Lecture notes on an antibody Fv against a DUF2007 domain-containing protein

The target in these notes is a DUF2007 domain-containing protein from Desulforamulus, and the binder is an antibody Fv, a heavy and a light variable domain. Binder residues carry the prefix H: or L:, and target residues are always called target residues. Numbering runs sequentially along each chain shown, so it does not follow the usual antibody schemes. Every structure and every outcome below was computed by a prediction model, and none has been tested at the bench.

Target sequence: MFCPKCKCEYREGFTVCADCKIQLVDELQEEIPQNKEYIQYVYIMSSLNPGEITFIKSILESENITYYIKGENNLYTPLTEPARVMVSKEQAELVKVLLREL

Starting design: VH: EVQLVESGGGLVQPGGSLRLSCAASGYNISRMLMNWVRQAPGKGLEWVGWIFEKYGLQTYAADFKRRFTFSLDTSKSTAYLQMNSLRAEDTAVYYCAKIVYPDDYGNLTSMVWGQGTLVTVSS VL: DIQLTQSPSSLSASVGDRVTITCSASQDIYEYLNWYQQKPGKAPKVLIYFADSLESGVPSRFSGSGSGTDFTLTISSLQPEDFATYYCQQHYNLPYTFGQGTKVEIK

Co-folded model of the target and the binder:
């Protein structure tokens, strides 16, 4: 059983994450924005490097960018597929400027 | 409402220089990704480059490097295109354009072009 | 540099006709394609951004589609005011580039 927020694994008999107070799940799922039908996202770049993804998140959050990371859980599994940075359509050009050195 | 007005076009001899102005209203010009685009008479559109003052960045298409320089005067809300060593093939209408809204998190759906200013390079 | 090729270069059509203009990119540009309309003596005007998003105030008879390398602008019922030259433009990589234009004449 896993906490979908903090990613902690819990043993049998637990149903709630002790730290996050949310219901545990049998397996972690990719986090995709729900009920954001008015926000269109576009692809910016891919990365296989969890440290680079952490750095990108820091930049995007500091500039109030609406984003999500598609396939982020792949960076913590043996799948070796890249994570994909997705941002709101209206902010895509700013993000390409912010991330120009990558 | 963002409005862009170009000025400073005119007739100039080959080898001469000219500075175009793009006066902006409605937004902070230093937070705009300000593009310059030109169109030779009867021809298509050609991207010249952009300036983004907030991040201290500017980029030029290869044909304009070393001859064209972008700048801003934020106190006048005006962007400038300095053109040097002008050639006959630089004859065009020059536009400034905000074709992205990188610094506005509100209604980011509008894109704005100025009306253009004609530069004629002729002997 | 990313080359954009528009087809056709020009066309004549009657009021009420469905008009289709295509734009092909020399490499994958995902959805990073805009469409502009330019009337004689006027500045370009954006119609479609990011391949299929209609700009505010643009009539719904205009639509865009495609991704990757192949894109289409459609005018569902041509009107007299739609006489213009239409340009596609990619903004995926620098330098930004334009198609050569498609001139639409009303007959």
């Amino acid at each position: 059983m896993f906490c979908p927020k903090c990613k902690c694994e819990y043993r049998e008999g637990f149903t709630v994450c002790a730290d996050c107070k949310i219901q545990l799940v049998d397996e972690l799922q990719e986090e995709i924005p729900q009920n954001k039908e008015y926000i269109q996202y576009v692809y910016i770049m891919s990365s296989l490097n969890p440290g680079e993804i952490t750095f990108i998140k820091s930049i995007l959050e500091s500039e109030n960018i609406t984003y999500y990371i598609k396939g982020e859980n792949n960076l913590y599994t043996p799948l070796t597929e890249p994570a994909r940075v997705m941002v709101s359509k209206e902010q895509a050009e700013l993000v390409k400027v912010l991330l120009r050195e990558l | 409402e963002v409005q862009l007005v170009e000025s400073g076009g005119g007739l100039v001899q080959p080898g001469g220089s000219l500075r175009l102005s793009c006066a902006a209203s409605g937004y902070n010009i230093s937070r705009m990704l300000m593009n310059w685009v030109r169109q030779a008479p009867g021809k298509g559109l050609e991207w010249v480059g952009w300036i983004f003052e907030k991040y201290g960045l500017q980029t030029y298409a290869a044909d304009f490097k070393r001859r064209f320089t972008f700048s801003l005067d934020t106190s006048k809300s005006t962007a400038y295109l300095q053109m040097n060593s002008l050639r006959a093939e630089d004859t065009a209408v020059y536009y400034c354009a905000k074709i992205v809204y990188p610094d506005d998190y509100g209604n980011l759906t509008s894109m704005v072009w100025g009306q253009g200013t004609l530069v004629t390079v002729s002997s | 540099d990313i080359q954009l090729t528009q087809s056709p270069s020009s066309l004549s059509a009657s009021v009420g006709d469905r008009v289709t203009i295509t734009c092909s990119a020399s490499q994958d540009i995902y959805e990073y394609l805009n469409w502009y309309q330019q009337k004689p003596g006027k500045a370009p005007k954006v119609l479609i951004y990011f391949a299929d998003s209609l700009e505010s105030g643009v009539p719904s008879r205009f639509s865009g589609s495609g991704s990757g390398t192949d894109f289409t602008l459609t005018i569902s019922s041509l009107q007299p005011e739609d006489f213009a030259t239409y340009y596609c433009q990619q903004h995926y990589n620098l330098p930004y580039t334009f198609g050569q234009g498609t001139k639409v004449e009303i007959k």

In the starting model, the binder sat mainly on one target helix, residues 89 to 98, and on a neighboring strand around target Tyr43. The second heavy-chain loop covered the greasy end of the helix: H:Trp50 and H:Phe52 packed against target Val97, H:Phe52 and H:Tyr55 against target Leu94, and H:Leu57 against target Arg100. H:Tyr55 also hydrogen-bonded to target Glu63. The light chain took the other end. L:Phe50 lay over target Val42, Lys89 and Ala92, L:Tyr30 and L:Tyr32 met target Tyr43, and L:Asp52 formed a salt bridge with target Lys89. In each design that follows, edits were made to the best sequence so far, called the parent sequence.

The first design combined H:leucine 57 to proline with H:proline 102 to glutamate. Scored against the target, it showed a large predicted loss in affinity, and the parent sequence stayed. H:Leu57 had packed on target Arg100, while H:Pro102 had no steady contact. The model could not place the variant reliably, so no new contacts can be read. Proline offers a smaller, stiffer side chain than leucine, which may have contributed.

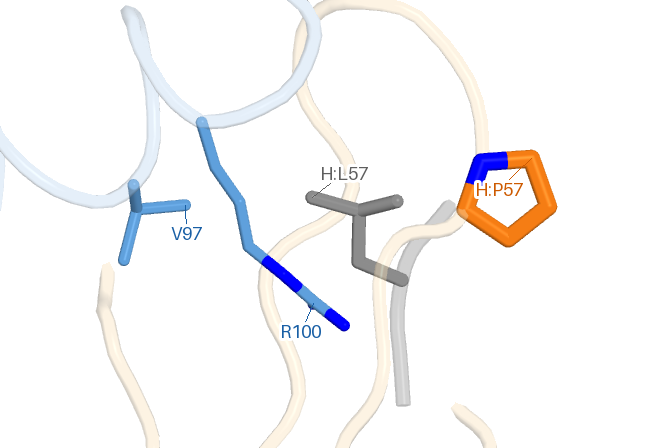
H:leucine 57 to proline near target Val97 and Arg100, with the old side chain gray, the new one orange and the target's residues blue. Throughout, dashed lines are the polar contacts of just the one model drawn; the description keeps to bonds found in a majority of the models.

The next design paired H:tyrosine 55 to glutamate with L:tyrosine 32 to threonine. On the target this was a probable wash, and the parent sequence was kept. H:Glu55 lost tyrosine's contacts with target Glu63, Leu94 and Leu98. L:Tyr32 had hydrogen-bonded to the backbone of target Tyr43 and packed on target Lys96; L:Thr32 touched target Tyr68 and Lys70 instead. The whole binder had settled differently, so the tie says little about either position in the original arrangement.

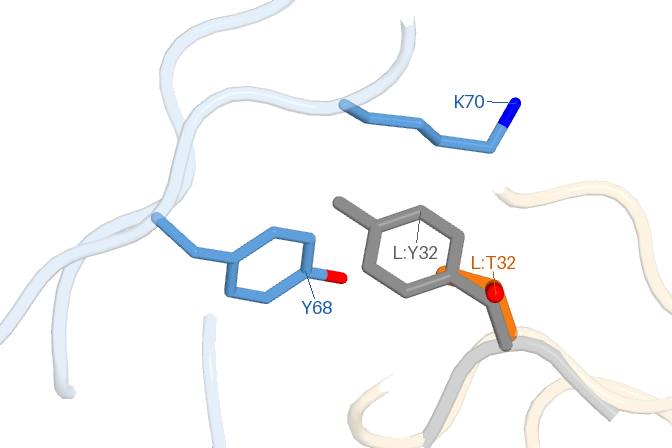
L:tyrosine 32 to threonine near target Tyr68 and Lys70, with the old binder laid onto the new pose.

Then came L:tyrosine 30 to phenylalanine with L:serine 53 to arginine. The predicted interface was likely worse than that of the parent sequence, which stayed in place. L:Phe30 still packed on target Tyr43. L:Ser53 had hydrogen-bonded to target Gln40 and Lys89; L:Arg53 kept the bond to Gln40 and gained a salt bridge with target Glu90, but put its positive charge close to target Lys89. That repulsion may have outweighed the gain.

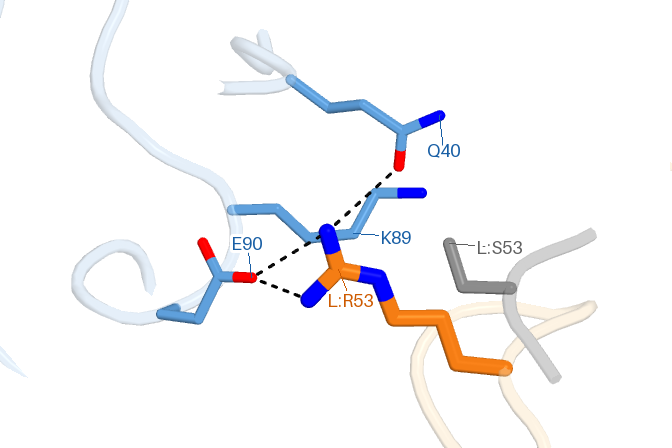
L:serine 53 to arginine beside target Gln40, Lys89 and Glu90.

If we introduce H:tyrosine 27 to aspartate and H:valine 100 to asparagine, what we will see, by prediction, is tighter binding. Both edits were carried forward. Position 27 had no steady contact before or after. H:Val100 had packed on target Glu93, and H:Asn100 made only slight contact there. Elsewhere H:Tyr55 now packed on target Glu63 and H:Pro102 on target Gln91. Asparagine may suit a charged neighbor better than valine, but the contacts do not clearly explain the gain or divide it between the edits.

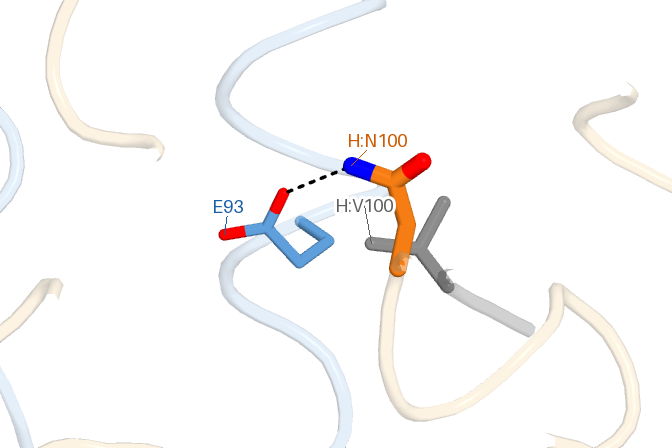
H:valine 100 to asparagine near target Glu93.

H:proline 102 to tyrosine and L:phenylalanine 50 to aspartate vs. the parent sequence, in predicted binding: a large advantage to the parent, which was retained. H:Pro102 had packed on target Glu90 and Gln91, and L:Phe50 on target Val42, Lys89 and Ala92. The variant had no dependable placement. Aspartate could attract Lys89, but it probably cannot replace an aromatic ring against valine and alanine.

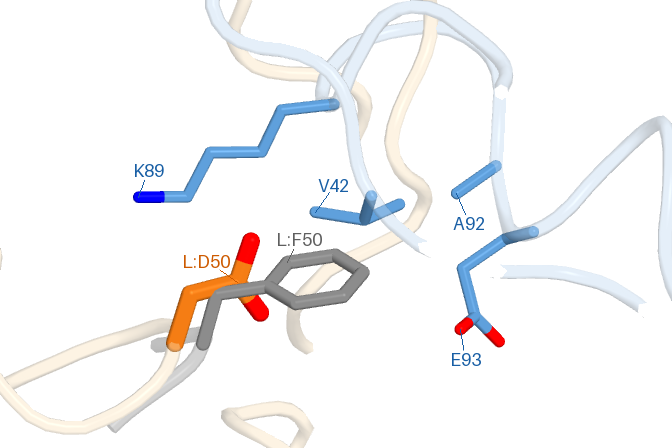
L:phenylalanine 50 to aspartate near target Val42, Lys89, Ala92 and Glu93, with the variant laid onto the earlier design's pose.

The design with L:serine 53 to aspartate and L:tyrosine 92 to tryptophan, scored against the target, gave a predicted gain in affinity. Both edits joined the parent sequence. L:Ser53 had hydrogen-bonded to target Lys89; L:Asp53 made a salt bridge with it. L:Tyr92 had packed on target Lys96, and L:Trp92 reached target Tyr43 and Ile44 as well, while its backbone kept the hydrogen bond to Lys96. Opposite charge and a larger aromatic surface plausibly helped, though the two were not tested apart.

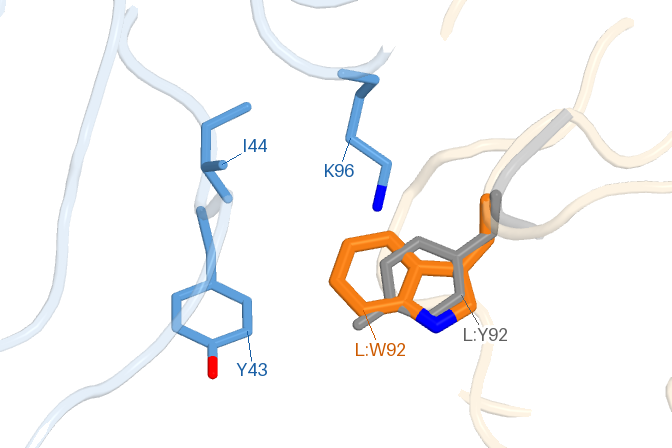
L:tyrosine 92 to tryptophan near target Tyr43, Ile44 and Lys96.

H:tyrosine 55 to arginine with H:leucine 57 to tryptophan on the target was a probable impairment, and a large one, so the parent sequence stayed. H:Arg55 exchanged tyrosine's hydrogen bond to target Glu63 for a salt bridge and lost its packing on Leu94. H:Leu57 had made only light contact with target Val97 and Arg100, whereas H:Trp57 packed on target Val97, Leu98 and Glu101. These contacts look respectable and do not explain the size of the loss.

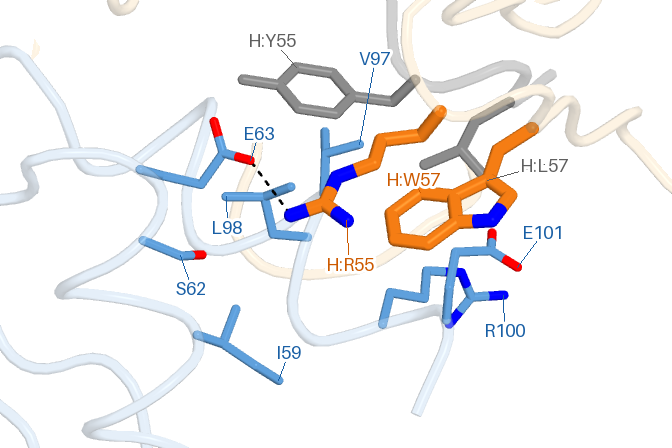
H:tyrosine 55 to arginine and H:leucine 57 to tryptophan near target Ile59, Ser62, Glu63, Val97, Leu98, Arg100 and Glu101.

For H:tyrosine 55 to asparagine with H:tyrosine 101 to phenylalanine, the predicted interface was likely equal to that of the parent sequence, which was kept. H:Asn55 lost all steady contact, but H:Lys54 formed a salt bridge with target Glu63, which may have compensated. H:Phe101 packed on target Glu93 and Leu94 just as H:Tyr101 had, so the ring appears to matter more there than the hydroxyl.

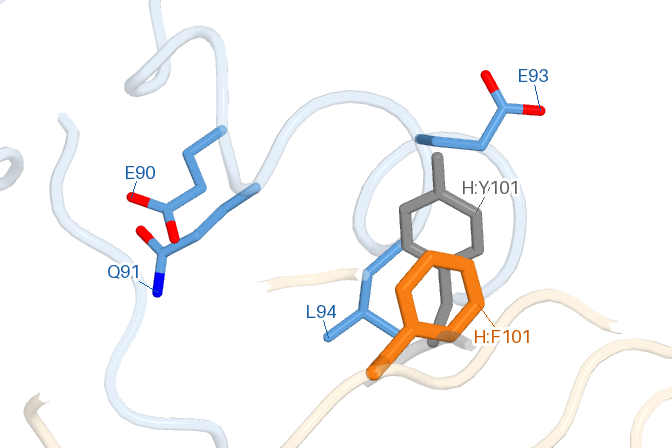
H:tyrosine 101 to phenylalanine near target Glu90, Gln91, Glu93 and Leu94.

If we introduce H:leucine 57 to phenylalanine and L:phenylalanine 50 to leucine, what we will see is much looser binding, according to the model. The parent sequence stood. H:Phe57 packed on target Val97 and Glu101. L:Leu50 still packed on target Lys89, and its backbone hydrogen-bonded there, but the contacts with target Val42 and Ala92 were gone. Leucine's smaller, non-aromatic side chain probably covers this patch less well.

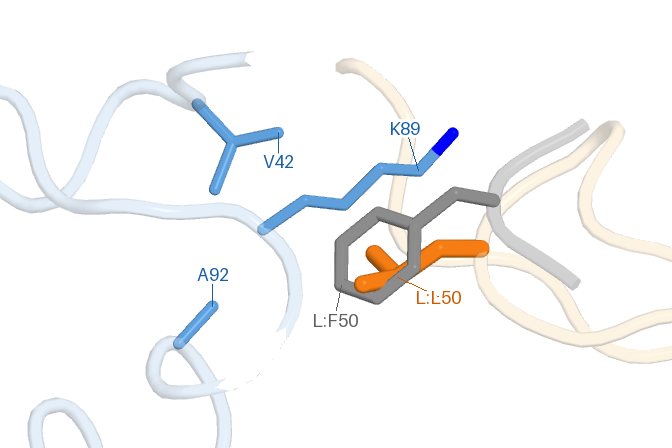
L:phenylalanine 50 to leucine near target Val42, Lys89 and Ala92.

H:tyrosine 101 to aspartate and L:tyrosine 30 to asparagine vs. the parent sequence, in predicted binding: a large advantage to the parent, which remained. The edits replaced a ring packed on target Glu93 and Leu94 and another packed on target Tyr43. No trustworthy arrangement emerged. An aspartate near Glu93 would bring like charges together, a likely handicap.

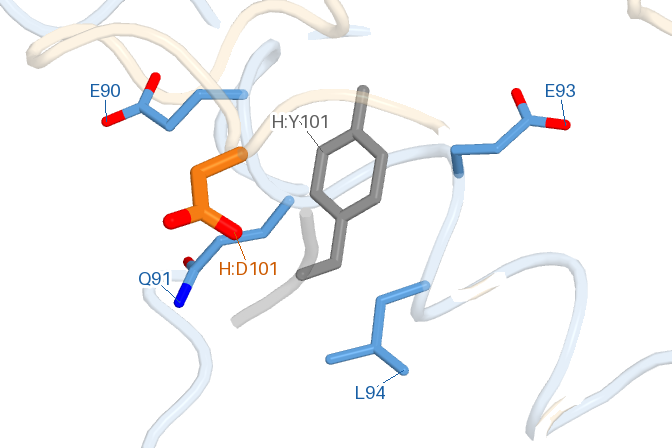
H:tyrosine 101 to aspartate near target Glu90, Gln91, Glu93 and Leu94, with the variant laid onto the earlier design's pose.

Next, L:tyrosine 32 to arginine was combined with L:leucine 94 to tyrosine. Scored against the target, the variant had a large predicted loss in affinity, and the parent sequence was unchanged. L:Tyr32 had bonded to the backbone of target Tyr43 and packed on target Lys96; L:Leu94 had only grazed target Arg100. The model was unsure where the variant sat. Arginine near Lys96 would set positive against positive, a plausible part of the problem.

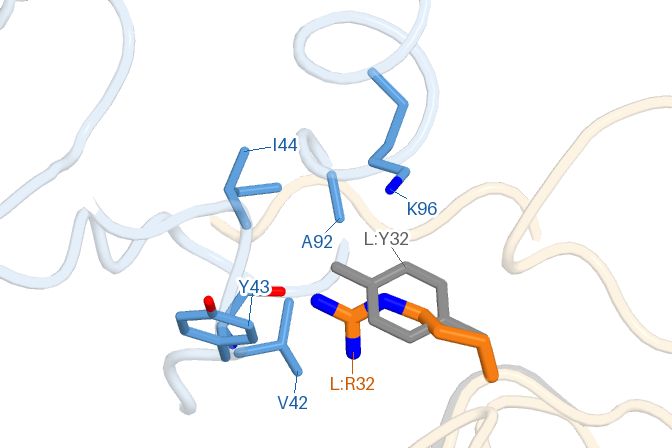
L:tyrosine 32 to arginine near target Val42, Tyr43, Ile44, Ala92 and Lys96, with the variant laid onto the earlier design's pose.

H:tryptophan 50 to glutamate with L:histidine 91 to tyrosine on the target was a probable and severe impairment, leaving the parent sequence in place. H:Trp50 had packed on target Val97 and Arg100, and L:His91 had hydrogen-bonded to target Glu93. No reliable new contacts could be read. Glutamate might attract Arg100, but a charged chain is a poor substitute for tryptophan's packing on valine.

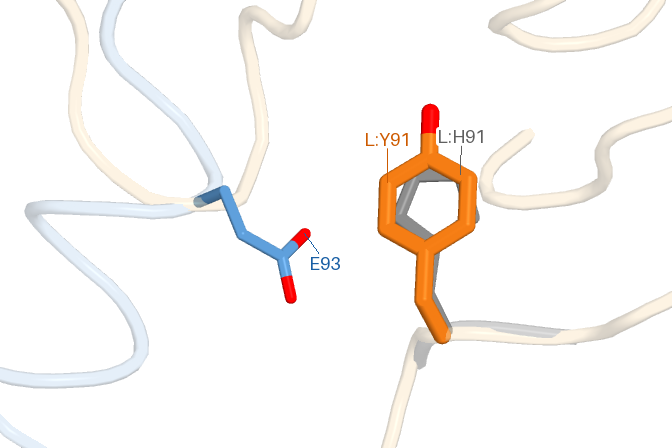
L:histidine 91 to tyrosine near target Glu93, with the variant laid onto the earlier design's pose.

L:tyrosine 32 to arginine returned, now with L:histidine 91 to threonine. The predicted interface was likely far worse than that of the parent sequence, which was kept. The edits again put at risk the contacts with target Tyr43 and Lys96, along with the histidine's hydrogen bond to target Glu93. The variant's placement was too uncertain to show what replaced them, but the charge clash with Lys96 remains a reasonable suspicion.

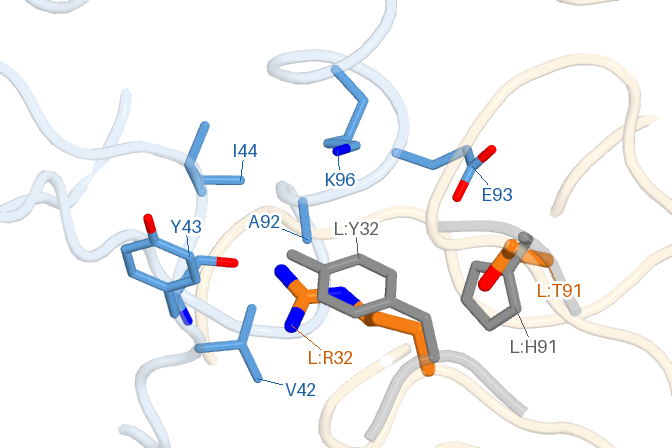
L:tyrosine 32 to arginine and L:histidine 91 to threonine near target Val42, Tyr43, Ile44, Ala92, Glu93 and Lys96, with the variant laid onto the earlier design's pose.

If we introduce L:phenylalanine 50 to glutamine and L:tryptophan 92 to glutamate, what we will see, by prediction, is much looser binding. The parent sequence held. Two aromatic side chains were removed, one from target Val42, Lys89 and Ala92, the other from target Tyr43, Ile44 and Lys96. The model found no settled interface. Polar replacements probably cover these partly greasy surfaces poorly.

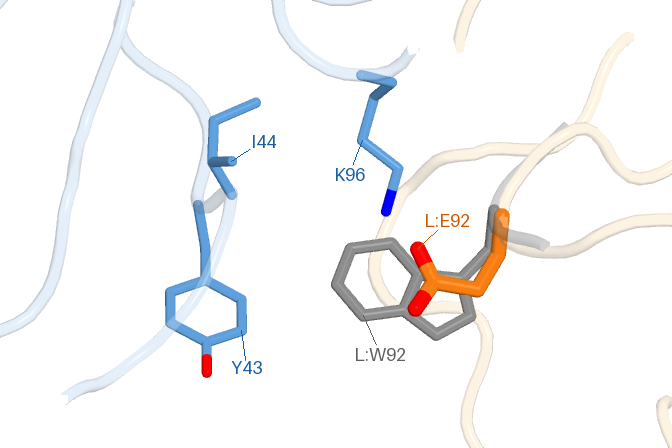
L:tryptophan 92 to glutamate near target Tyr43, Ile44 and Lys96, with the variant laid onto the earlier design's pose.

H:phenylalanine 52 to tryptophan and L:phenylalanine 50 to leucine vs. the parent sequence, in predicted binding: advantage to the parent, which stayed. H:Trp52 kept the packing on target Leu94 and Val97 and added Leu98. L:Leu50 again lost target Val42 and Ala92, while L:Trp92 lost its backbone hydrogen bond to target Lys96. The poorer coverage by leucine may have mattered more than the extra reach of tryptophan.

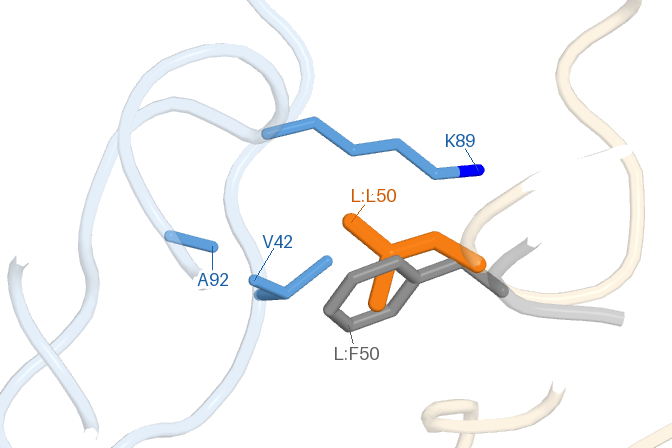
L:phenylalanine 50 to leucine near target Val42, Lys89 and Ala92, from the design that also carried H:phenylalanine 52 to tryptophan.

The design with H:leucine 33 to tyrosine and L:tyrosine 96 to tryptophan, scored against the target, had a large predicted loss in affinity. The parent sequence remained. H:Leu33 had packed on target Val97, and L:Tyr96 had hydrogen-bonded to target Glu93. The variant could not be positioned with confidence. Both new side chains are bulkier, so crowding is possible.

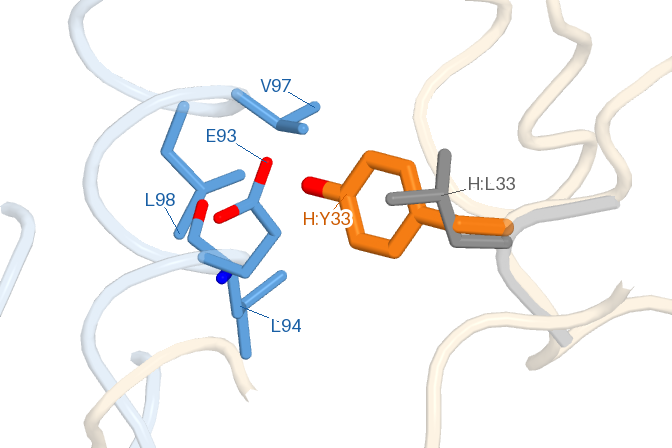
H:leucine 33 to tyrosine near target Glu93, Leu94, Val97 and Leu98, with the variant laid onto the earlier design's pose.

L:tyrosine 30 to tryptophan with L:tyrosine 32 to threonine on the target was a probable impairment, again large, and the parent sequence was retained. Both tyrosines had met target Tyr43, and L:Tyr32 had also packed on target Lys96. No new contacts could be trusted. Threonine is too small to offer tyrosine's aromatic surface, which may be part of the cause.

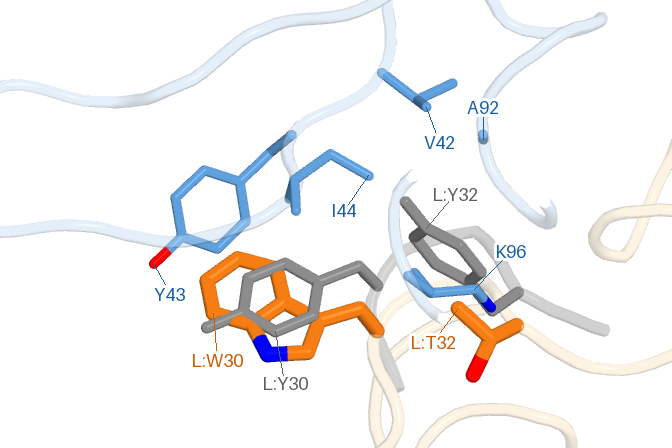
L:tyrosine 30 to tryptophan and L:tyrosine 32 to threonine near target Val42, Tyr43, Ile44, Ala92 and Lys96.

H:tyrosine 55 to phenylalanine was joined by H:leucine 108 to isoleucine. The predicted interface was likely equal to that of the parent sequence, which was not replaced. H:Phe55 lost the hydrogen bond to target Glu63 but kept the packing on Glu63, Leu94 and Leu98. H:Ile108, like the leucine, only brushed target Glu90. That hydrogen bond therefore seems to add little.

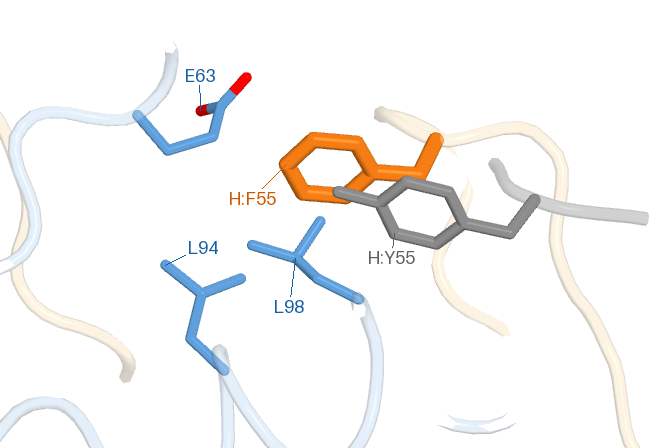
H:tyrosine 55 to phenylalanine near target Glu63, Leu94 and Leu98.

The overall best was thus the design carrying H:Asp27, H:Asn100, L:Asp53 and L:Trp92, predicted to bind far better than the starting design, with moderate confidence in its modelled interface.

Final design: VH: EVQLVESGGGLVQPGGSLRLSCAASGDNISRMLMNWVRQAPGKGLEWVGWIFEKYGLQTYAADFKRRFTFSLDTSKSTAYLQMNSLRAEDTAVYYCAKINYPDDYGNLTSMVWGQGTLVTVSS VL: DIQLTQSPSSLSASVGDRVTITCSASQDIYEYLNWYQQKPGKAPKVLIYFADDLESGVPSRFSGSGSGTDFTLTISSLQPEDFATYYCQQHWNLPYTFGQGTKVEIK

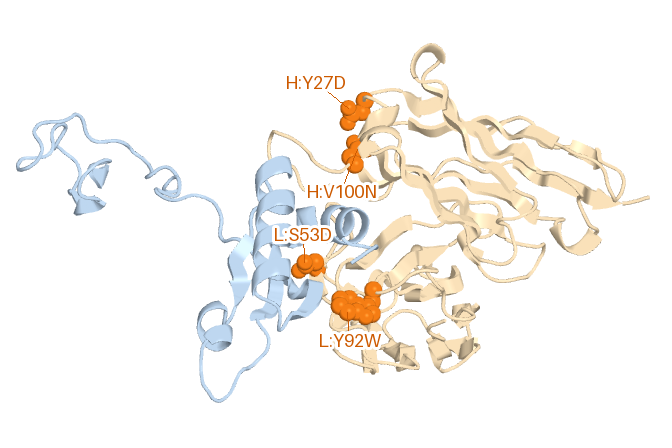
The whole final complex, with the target pale blue, the binder pale orange and the side chains that differ from the start as orange spheres.

What does this target want from a binder? The predictions favor aromatic side chains on its greasy surfaces: H:Trp50 and H:Phe52 over target Leu94 and Val97, L:Phe50 over Val42 and Ala92, and L:Trp92 across Tyr43, Ile44 and Lys96. At L:50, aspartate, glutamine and leucine all appeared in losing designs, though never alone. At H:101 a ring seems to be enough, since phenylalanine was tolerated, while aspartate fell in a losing pair. Tyrosine is the safer choice at L:30 and L:32; threonine at L:32 tied only when the binder sat differently. Leucine is the safer choice at H:33 and H:57, where every replacement tried came in a losing pair.

Charge should be matched to the neighbor. An acid at L:53 suits target Lys89, whereas arginine there, or at L:32 near Lys96, appeared only in losing designs. L:His91 and L:Tyr96, both bonded to target Glu93, are best left alone on this evidence. H:55 is more forgiving: glutamate, asparagine and phenylalanine all appeared in ties, and only arginine, paired with a change at H:57, accompanied a loss. Because every design carried two edits, these are leanings to test one position at a time, not settled rules.